Interviewer: The target is a DUF6916 domain-containing protein from Sphingomonadales, possibly a single domain of it, and the binder is a nanobody.

Target sequence: MVIEEFQPHVGKLFRLDCEPRNVDITLVSVTPLTNHRPSMRPPFLLMFHSDPMVQLGTGIYTMRSGSFGPDMVYIEQTMPPPEALPGHYYQAVFN

Starting nanobody: EVQLVESGGGLVQPGGSLTLSCAASGFTFSDYIMAWYRQAPGKKRELVAYILTDGSTNYMKSVKGRFTISRDNAKNSVYLQMNSLRAEDTAVYYCAAFELGTLETYWGQGTLVTVSS

In silico complex, binder last:
Amino acid sequence: MVIEEFQPHVGKLFRLDCEPRNVDITLVSVTPLTNHRPSMRPPFLLMFHSDPMVQLGTGIYTMRSGSFGPDMVYIEQTMPPPEALPGHYYQAVFN
Amino acid sequence: EVQLVESGGGLVQPGGSLTLSCAASGFTFSDYIMAWYRQAPGKKRELVAYILTDGSTNYMKSVKGRFTISRDNAKNSVYLQMNSLRAEDTAVYYCAAFELGTLETYWGQGTLVTVSS
Repeated sequence: MVIEEFQPHVGKLFRLDCEPRNVDITLVSVTPLTNHRPSMRPPFLLMFHSDPMVQLGTGIYTMRSGSFGPDMVYIEQTMPPPEALPGHYYQAVFN
Repeated sequence: EVQLVESGGGLVQPGGSLTLSCAASGFTFSDYIMAWYRQAPGKKRELVAYILTDGSTNYMKSVKGRFTISRDNAKNSVYLQMNSLRAEDTAVYYCAAFELGTLETYWGQGTLVTVSS
């Protein structure tokens, strides 16, 4: 997966396959990372947000948003940014 | 320069209704998650509701079913319809814009809502 697959989906809901029911989270940022290996895929970071009543564990989730997916993405819970929208934040790193 | 200007606050009796408005300028409005917060005297500022760029909404438990957040991207405005108001809803209400990408939050100056007999 490459950064251009995610950029059009910033601000959009991603539906995750979960039990007992599917969960929606929001892609709130897509950040290019420093590329020290030009012959490899440029690395990037995704940040997702879920409302306070939705909490996901670290793991691999099948997710979809419009024309994106279904694809499996590994996410891990991370600390909220200062003064950010309350809820839970998750990052996905693509090296 | 990002600017958010709230209006529509005032004095209302319990069980009454008010509509708050927030006019936004200085940014591409469709790139922001918009939210309403409130701060009662001596309390921390708390999230009331937010609305995503596609119109999806979320509410705090204490206001769900009574308050409705909406946005009009053509008018660069966000609204909070408050129904069945209670004394505990008394607060200064703030409009906030959460910037996608940077994850920065911008704030309005607030509008006072007083719910009292």

Where on the target is the site?

Designer: It spans strands carrying Leu13, Val28 and His49, and loops that include Asp51, Pro52 and the stretch from Glu83 to Pro86. Numbering is sequential along each chain, with no antibody scheme. All structures and outcomes here are computed predictions, not measurements. Each step makes one substitution in the baseline, the best design so far.

Interviewer: What does Y50R do in the nanobody's CDR2?

Designer: Y50R scores below the starting design, which remains the baseline. Tyr50 lies against the target's His49, Asp51 and Leu85, and its flat ring may suit that surface better than a flexible, charged chain. The variant has no reliable pose to confirm this.

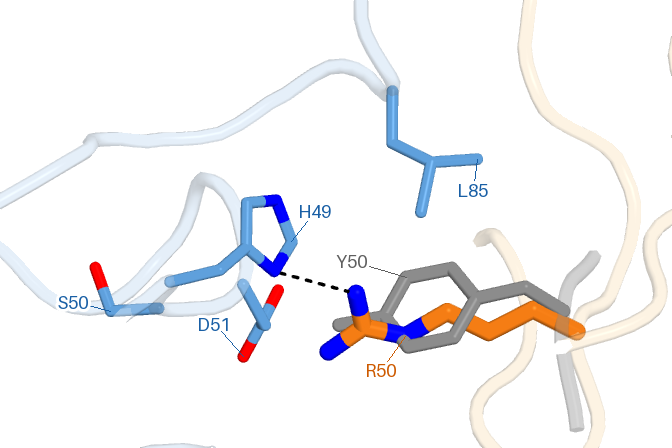
Y50R is shown with the old side chain in gray, the new one in orange, and target His49, Asp51 and Leu85 in blue. Only one of the repeated predictions is pictured each time, with dashes for its possible hydrogen bonds; the description keeps to bonds found in a majority of the models.

Interviewer: And N58Y, also in CDR2?

Designer: N58Y scores far above the start and becomes the baseline. Asn58 touches the target's Asp51, whereas Tyr58 covers both Asp51 and Pro52. Aromatic rings stack well against proline, which plausibly explains the gain. In CDR3, the binder's Phe98 also picks up a contact with target Tyr89.

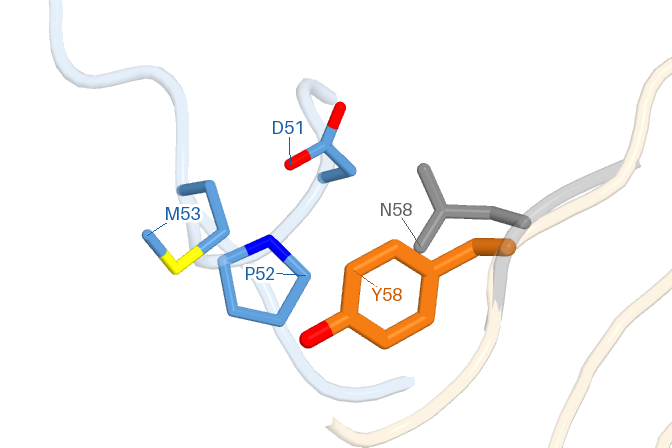
N58Y is shown beside target Asp51, Pro52 and Met53.

Interviewer: With Tyr58 in place, how does S56T fare?

Designer: It is predicted to be neutral, so Ser56 stays. Serine and threonine at this CDR2 position both just graze the target's Leu13, and the extra methyl group seems to find little to do.

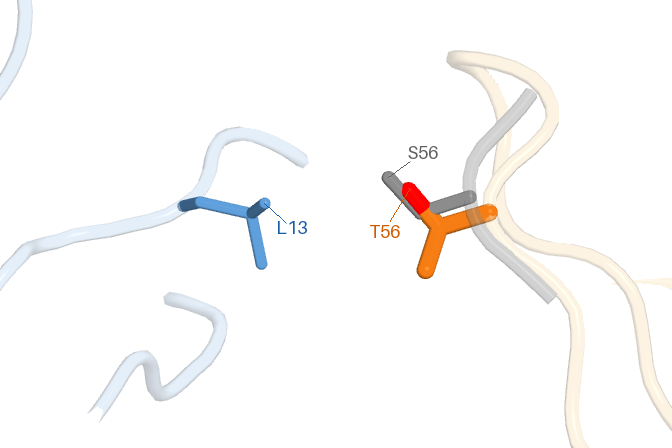
S56T is shown near target Leu13.

Interviewer: What about Y50R on this baseline?

Designer: Here it is predicted to be strongly deleterious. Arg50 forms a salt bridge with target Asp51 but gives up the tyrosine's packing against His49 and Leu85. Binder Leu52 gains target Thr26, while binder Leu47 and Phe98 lose target Pro86 and Tyr89, respectively. The charge pair apparently cannot repay the lost packing.

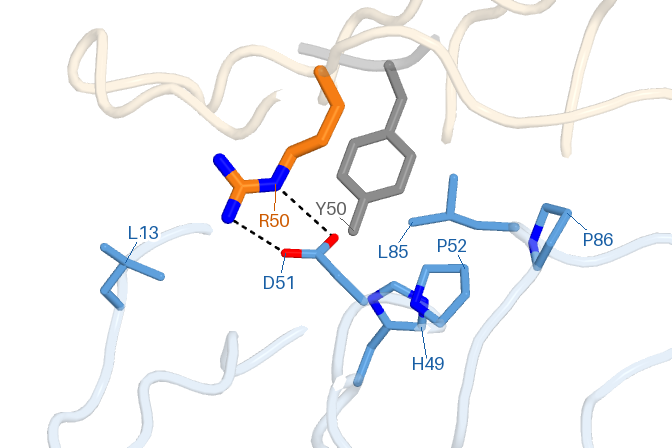
Y50R appears among target residues including His49, Asp51, Leu85 and Pro86.

Interviewer: In CDR1, what happens with I33W?

Designer: I33W scores far below the baseline. Ile33 rests on the target's Leu85, and tryptophan reaches Thr26, Val28 and His49 as well. Binder Trp107 also gains a hydrogen bond to target Glu83. However, the binder's Tyr50, Tyr58 and Phe98 lose their respective contacts with His49, Asp51 and Tyr89. The bulky ring may win its own contacts by displacing better ones.

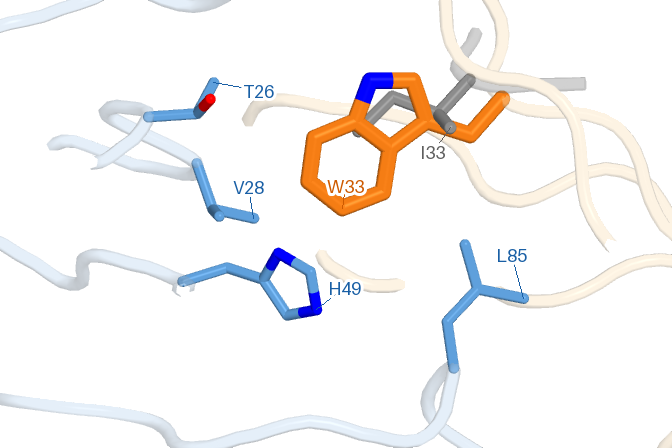
I33W is shown with target Thr26, Val28, His49 and Leu85.

Interviewer: How does F98L do in CDR3?

Designer: The substitution is predicted to be strongly deleterious. Phe98 sits among the target's Val28, Ala84, Leu85 and Tyr89, bridging strands and loop. With leucine, the complex cannot be modelled confidently. Leucine is hydrophobic too, so the ring's size and shape probably matter.

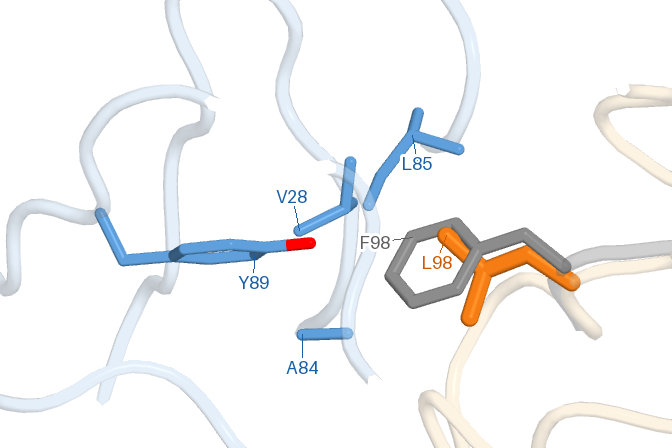
F98L is shown with target Val28, Ala84, Leu85 and Tyr89.

Interviewer: Back in CDR2, what comes of Y58D?

Designer: It scores far below the baseline, with no dependable pose. The ring covering target Asp51 and Pro52 is gone, and its replacement would put a negative charge near Asp51. Lost packing and repulsion are both likely contributors.

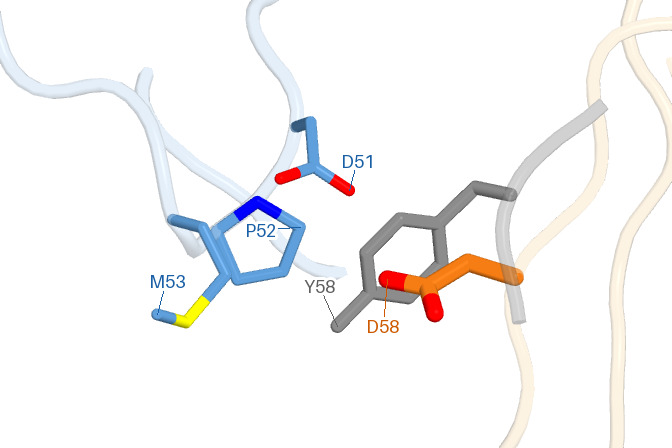
Y58D appears next to target Asp51, Pro52 and Met53.

Interviewer: And L100R?

Designer: L100R is predicted to be highly deleterious. Leu100 in CDR3 nestles against the target's Val10, Gly11 and Val28, none of which offers a charge to pair with arginine. That mismatch is an inference, since the variant's placement is uncertain.

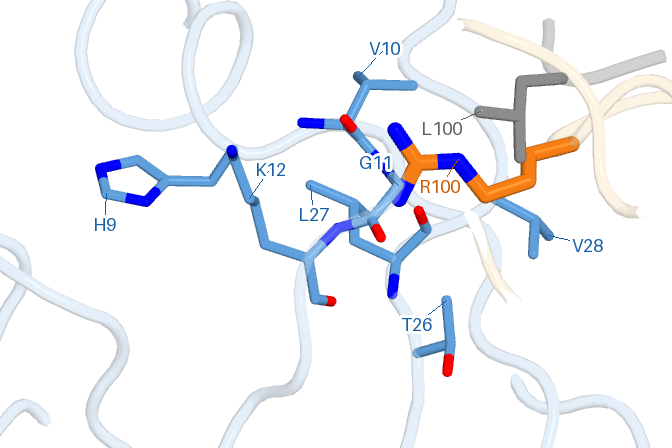
L100R is laid onto the earlier design's pose, near target Val10, Gly11 and Val28.

Interviewer: What does L103R do, further along CDR3?

Designer: This step also scores far below the baseline. Leu103 contacts the target's Val28, Ser29, Met47 and Pro81, a mostly nonpolar patch. No trustworthy pose emerges for arginine, but burying its charge there would presumably be costly.

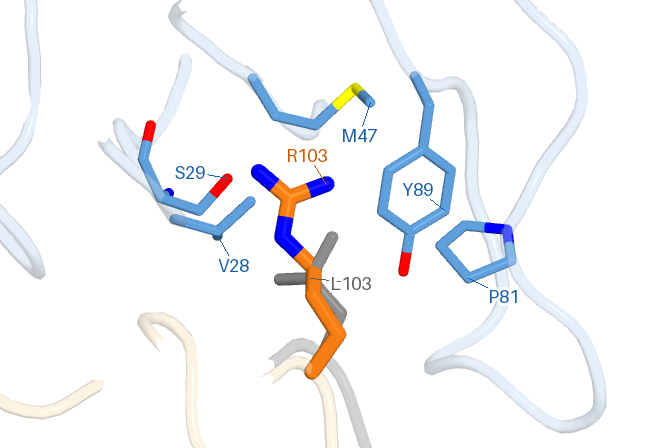
L103R is overlaid on the earlier design's pose, with target Val28, Ser29, Met47 and Pro81.

Interviewer: How does F98Y compare with the baseline?

Designer: It scores below it. Tyr98 keeps the target's Ala84 and Leu85 but loses Val28 and Tyr89. The added hydroxyl may shift the ring out of its seat. Taken with F98L, this suggests that the position favors a side chain that is both aromatic and nonpolar.

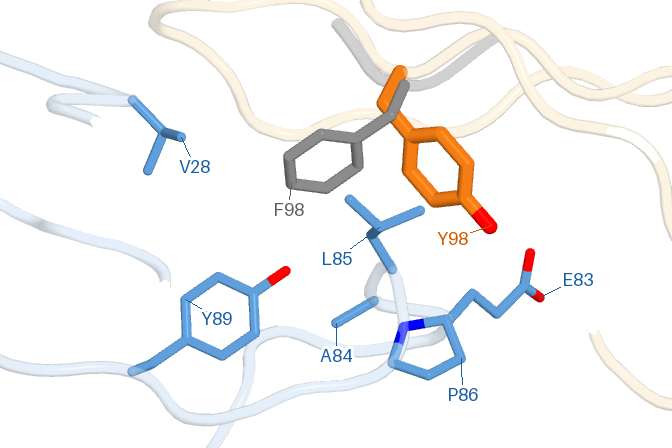
F98Y is drawn with target residues including Val28, Ala84, Leu85 and Tyr89.

Interviewer: What is the prediction for G101S?

Designer: It is predicted to be strongly deleterious. Gly101 in CDR3 makes a backbone-to-backbone hydrogen bond with the target's Val28. Such a close approach may leave no room for a side chain, or may need a bend that glycine adopts easily. The serine model is too uncertain to say which.

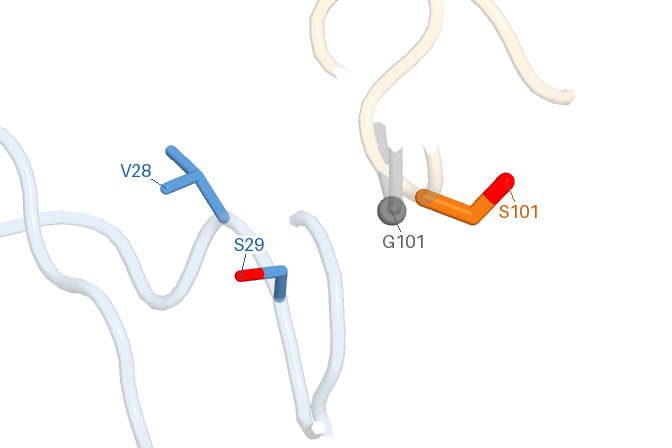
G101S is shown beside target Val28 and Ser29.

Interviewer: And T105V?

Designer: T105V scores below the baseline. Thr105 in CDR3 hydrogen-bonds to the backbone of target Glu83, while valine, similar in shape but lacking the hydroxyl, only leans on that residue. Binder Phe98 also loses target Val28 and Tyr89, and binder Leu103 loses target Ser29. The bond may therefore help position the rest of CDR3.

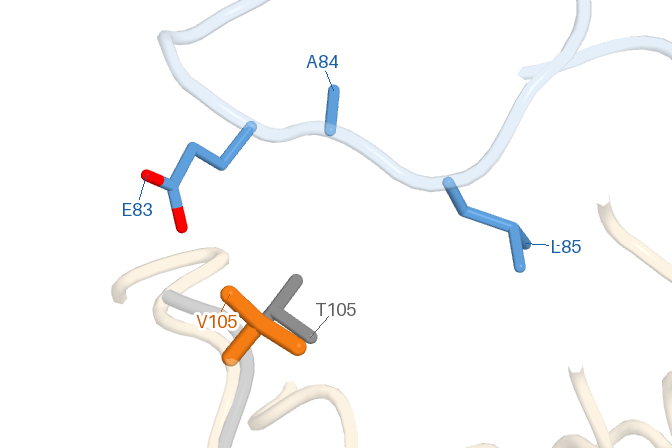
T105V is shown with target Glu83, Ala84 and Leu85.

Interviewer: What does D54G do in CDR2?

Designer: D54G is predicted to be beneficial, and it joins N58Y in the baseline. Asp54 only brushes the target's Leu13, and Gly54 has no consistent contact, so the contacts do not explain the gain. Glycine might ease the CDR2 turn, or removing the charge might help near a nonpolar residue.

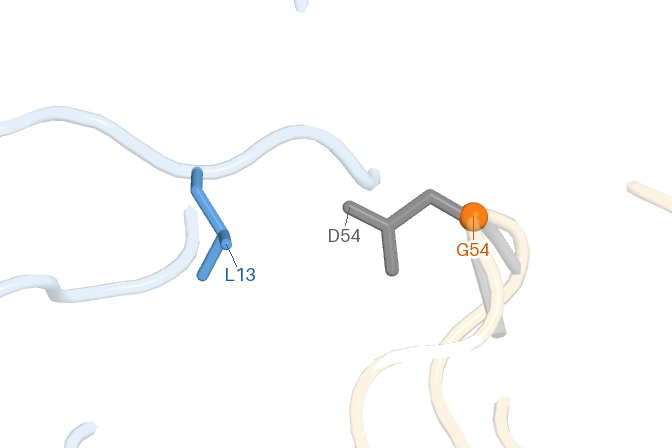
D54G is shown near target Leu13.

Interviewer: From that baseline, how does G101Y fare?

Designer: It scores far below, and the model settles on no convincing pose. A large ring could obstruct the backbone bond that Gly101 makes with target Val28. Since little serine also fares badly, the preference seems to be for glycine itself.

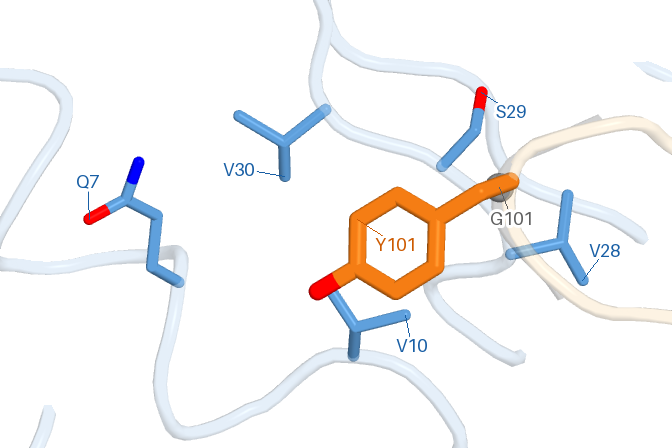
G101Y appears with target residues including Val10, Val28 and Ser29.

Interviewer: Next door, what about L100N?

Designer: This substitution is predicted to be highly deleterious. Asparagine is close to leucine in size but polar, and its contacts cannot be assigned reliably. Together with L100R, it suggests that the target's Val10, Gly11 and Val28 favor a hydrophobic partner.

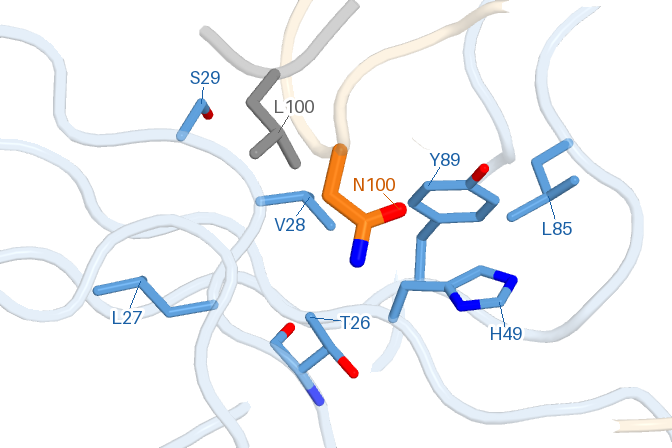
L100N is laid onto the earlier design's pose, near target Thr26, Leu27 and Val28.

Interviewer: What happens with L52Y?

Designer: L52Y scores below the baseline. Leu52 in CDR2 lies against the target's Leu13. Tyrosine instead meets Thr26 and His49, hydrogen-bonding to the latter, while the binder's framework Tyr37 loses target Pro86. The new bond seems a poor trade for those nonpolar contacts.

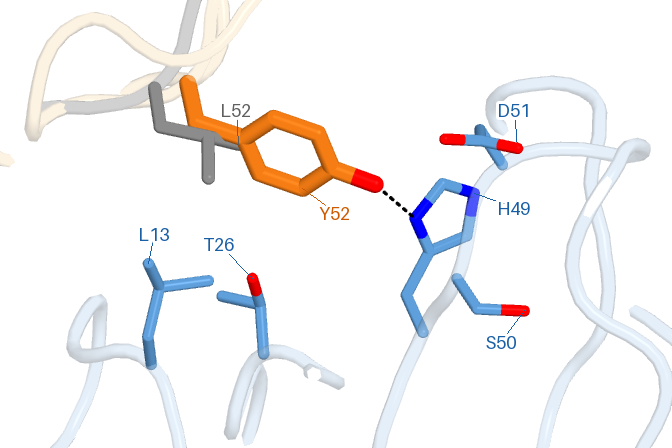
L52Y is drawn with target residues including Leu13, Thr26 and His49.

Interviewer: And Y58T?

Designer: It is predicted to be deleterious. Thr58 keeps target Asp51 but no longer reaches Pro52. The binder's Met60 now touches that proline, apparently without making up the difference. Asparagine, aspartate and threonine all trail tyrosine here, which supports a role for the ring.

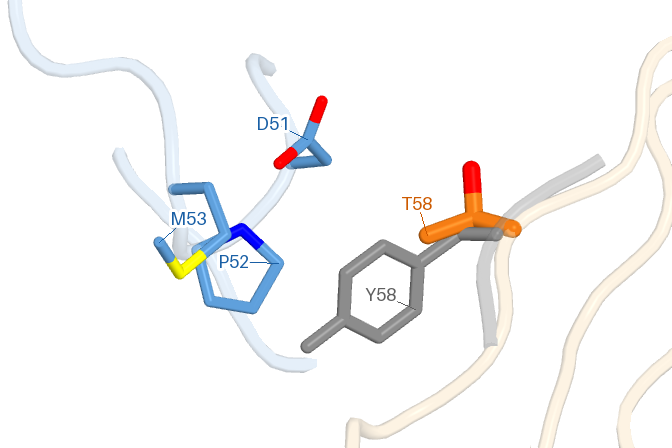
Y58T is shown beside target Asp51, Pro52 and Met53.

Interviewer: Where does L103D land?

Designer: It scores far below the baseline, and its pose is unresolved. Aspartate is a short, charged substitute for a leucine that fits against target Val28, Ser29, Met47 and Pro81. With both charges disfavored, the likely issue is the loss of hydrophobic packing.

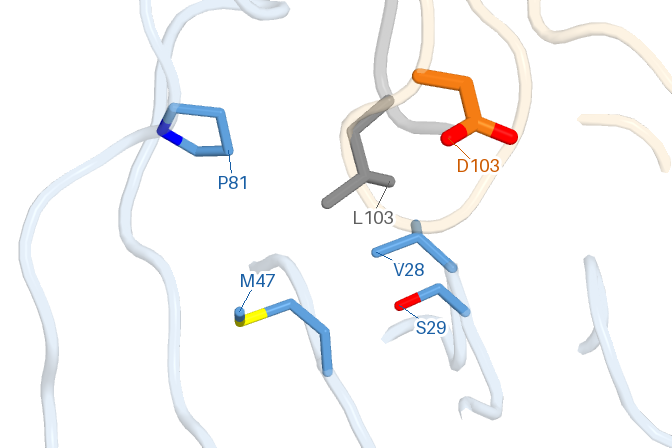
L103D is overlaid on the earlier design's pose, with target Val28, Ser29, Met47 and Pro81.

Interviewer: How does I33W do with Gly54 present?

Designer: Again it is predicted to be strongly deleterious, this time without a credible pose. The space where Ile33 meets target Leu85 appears ill suited to tryptophan in either background.

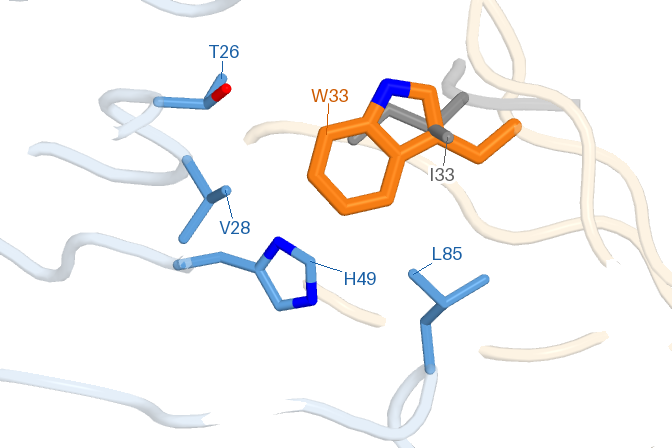
I33W appears among target Thr26, Val28, His49 and Leu85.

Interviewer: Which design ranks highest overall?

Designer: The one carrying N58Y and D54G. It scores far above the start, and its interface is modelled with confidence.

Final nanobody: EVQLVESGGGLVQPGGSLTLSCAASGFTFSDYIMAWYRQAPGKKRELVAYILTGGSTYYMKSVKGRFTISRDNAKNSVYLQMNSLRAEDTAVYYCAAFELGTLETYWGQGTLVTVSS

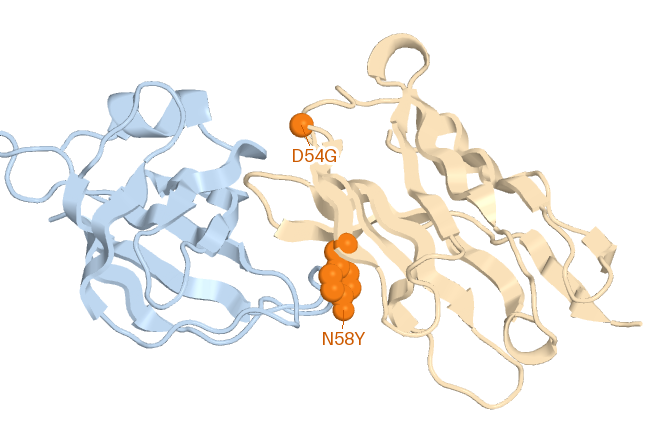
The final complex is shown with the target in pale blue, the binder in pale orange, and the changes N58Y and D54G as orange spheres.

Interviewer: So what does this target want from a binder?

Designer: The predictions favor closely fitted, largely nonpolar packing. In CDR2, that means aromatic rings: Tyr58 over target Asp51 and Pro52, and Tyr50 against target His49 and Leu85. Leu52 suits target Leu13, and glycine is preferred to aspartate at binder position 54. In CDR1, the compact Ile33 suits target Leu85.

In CDR3, they favor hydrophobic Phe98, Leu100 and Leu103 around the target's Val28, with Gly101 bonding to its backbone and Thr105 offering a hydroxyl to the backbone of target Glu83. The binder's Tyr37 and Leu47 also meet target Pro86, and its Thr53 bonds to the backbone of target Gly11, though no step varies them.

The predictions argue against charge at binder positions 50, 58, 100 and 103, added polarity at 98 or 100, a smaller side chain at 58 or 98, bulky rings at 33 or 52, and a side chain at 101. A new salt bridge or hydrogen bond is not expected to help here if it costs the packing around it.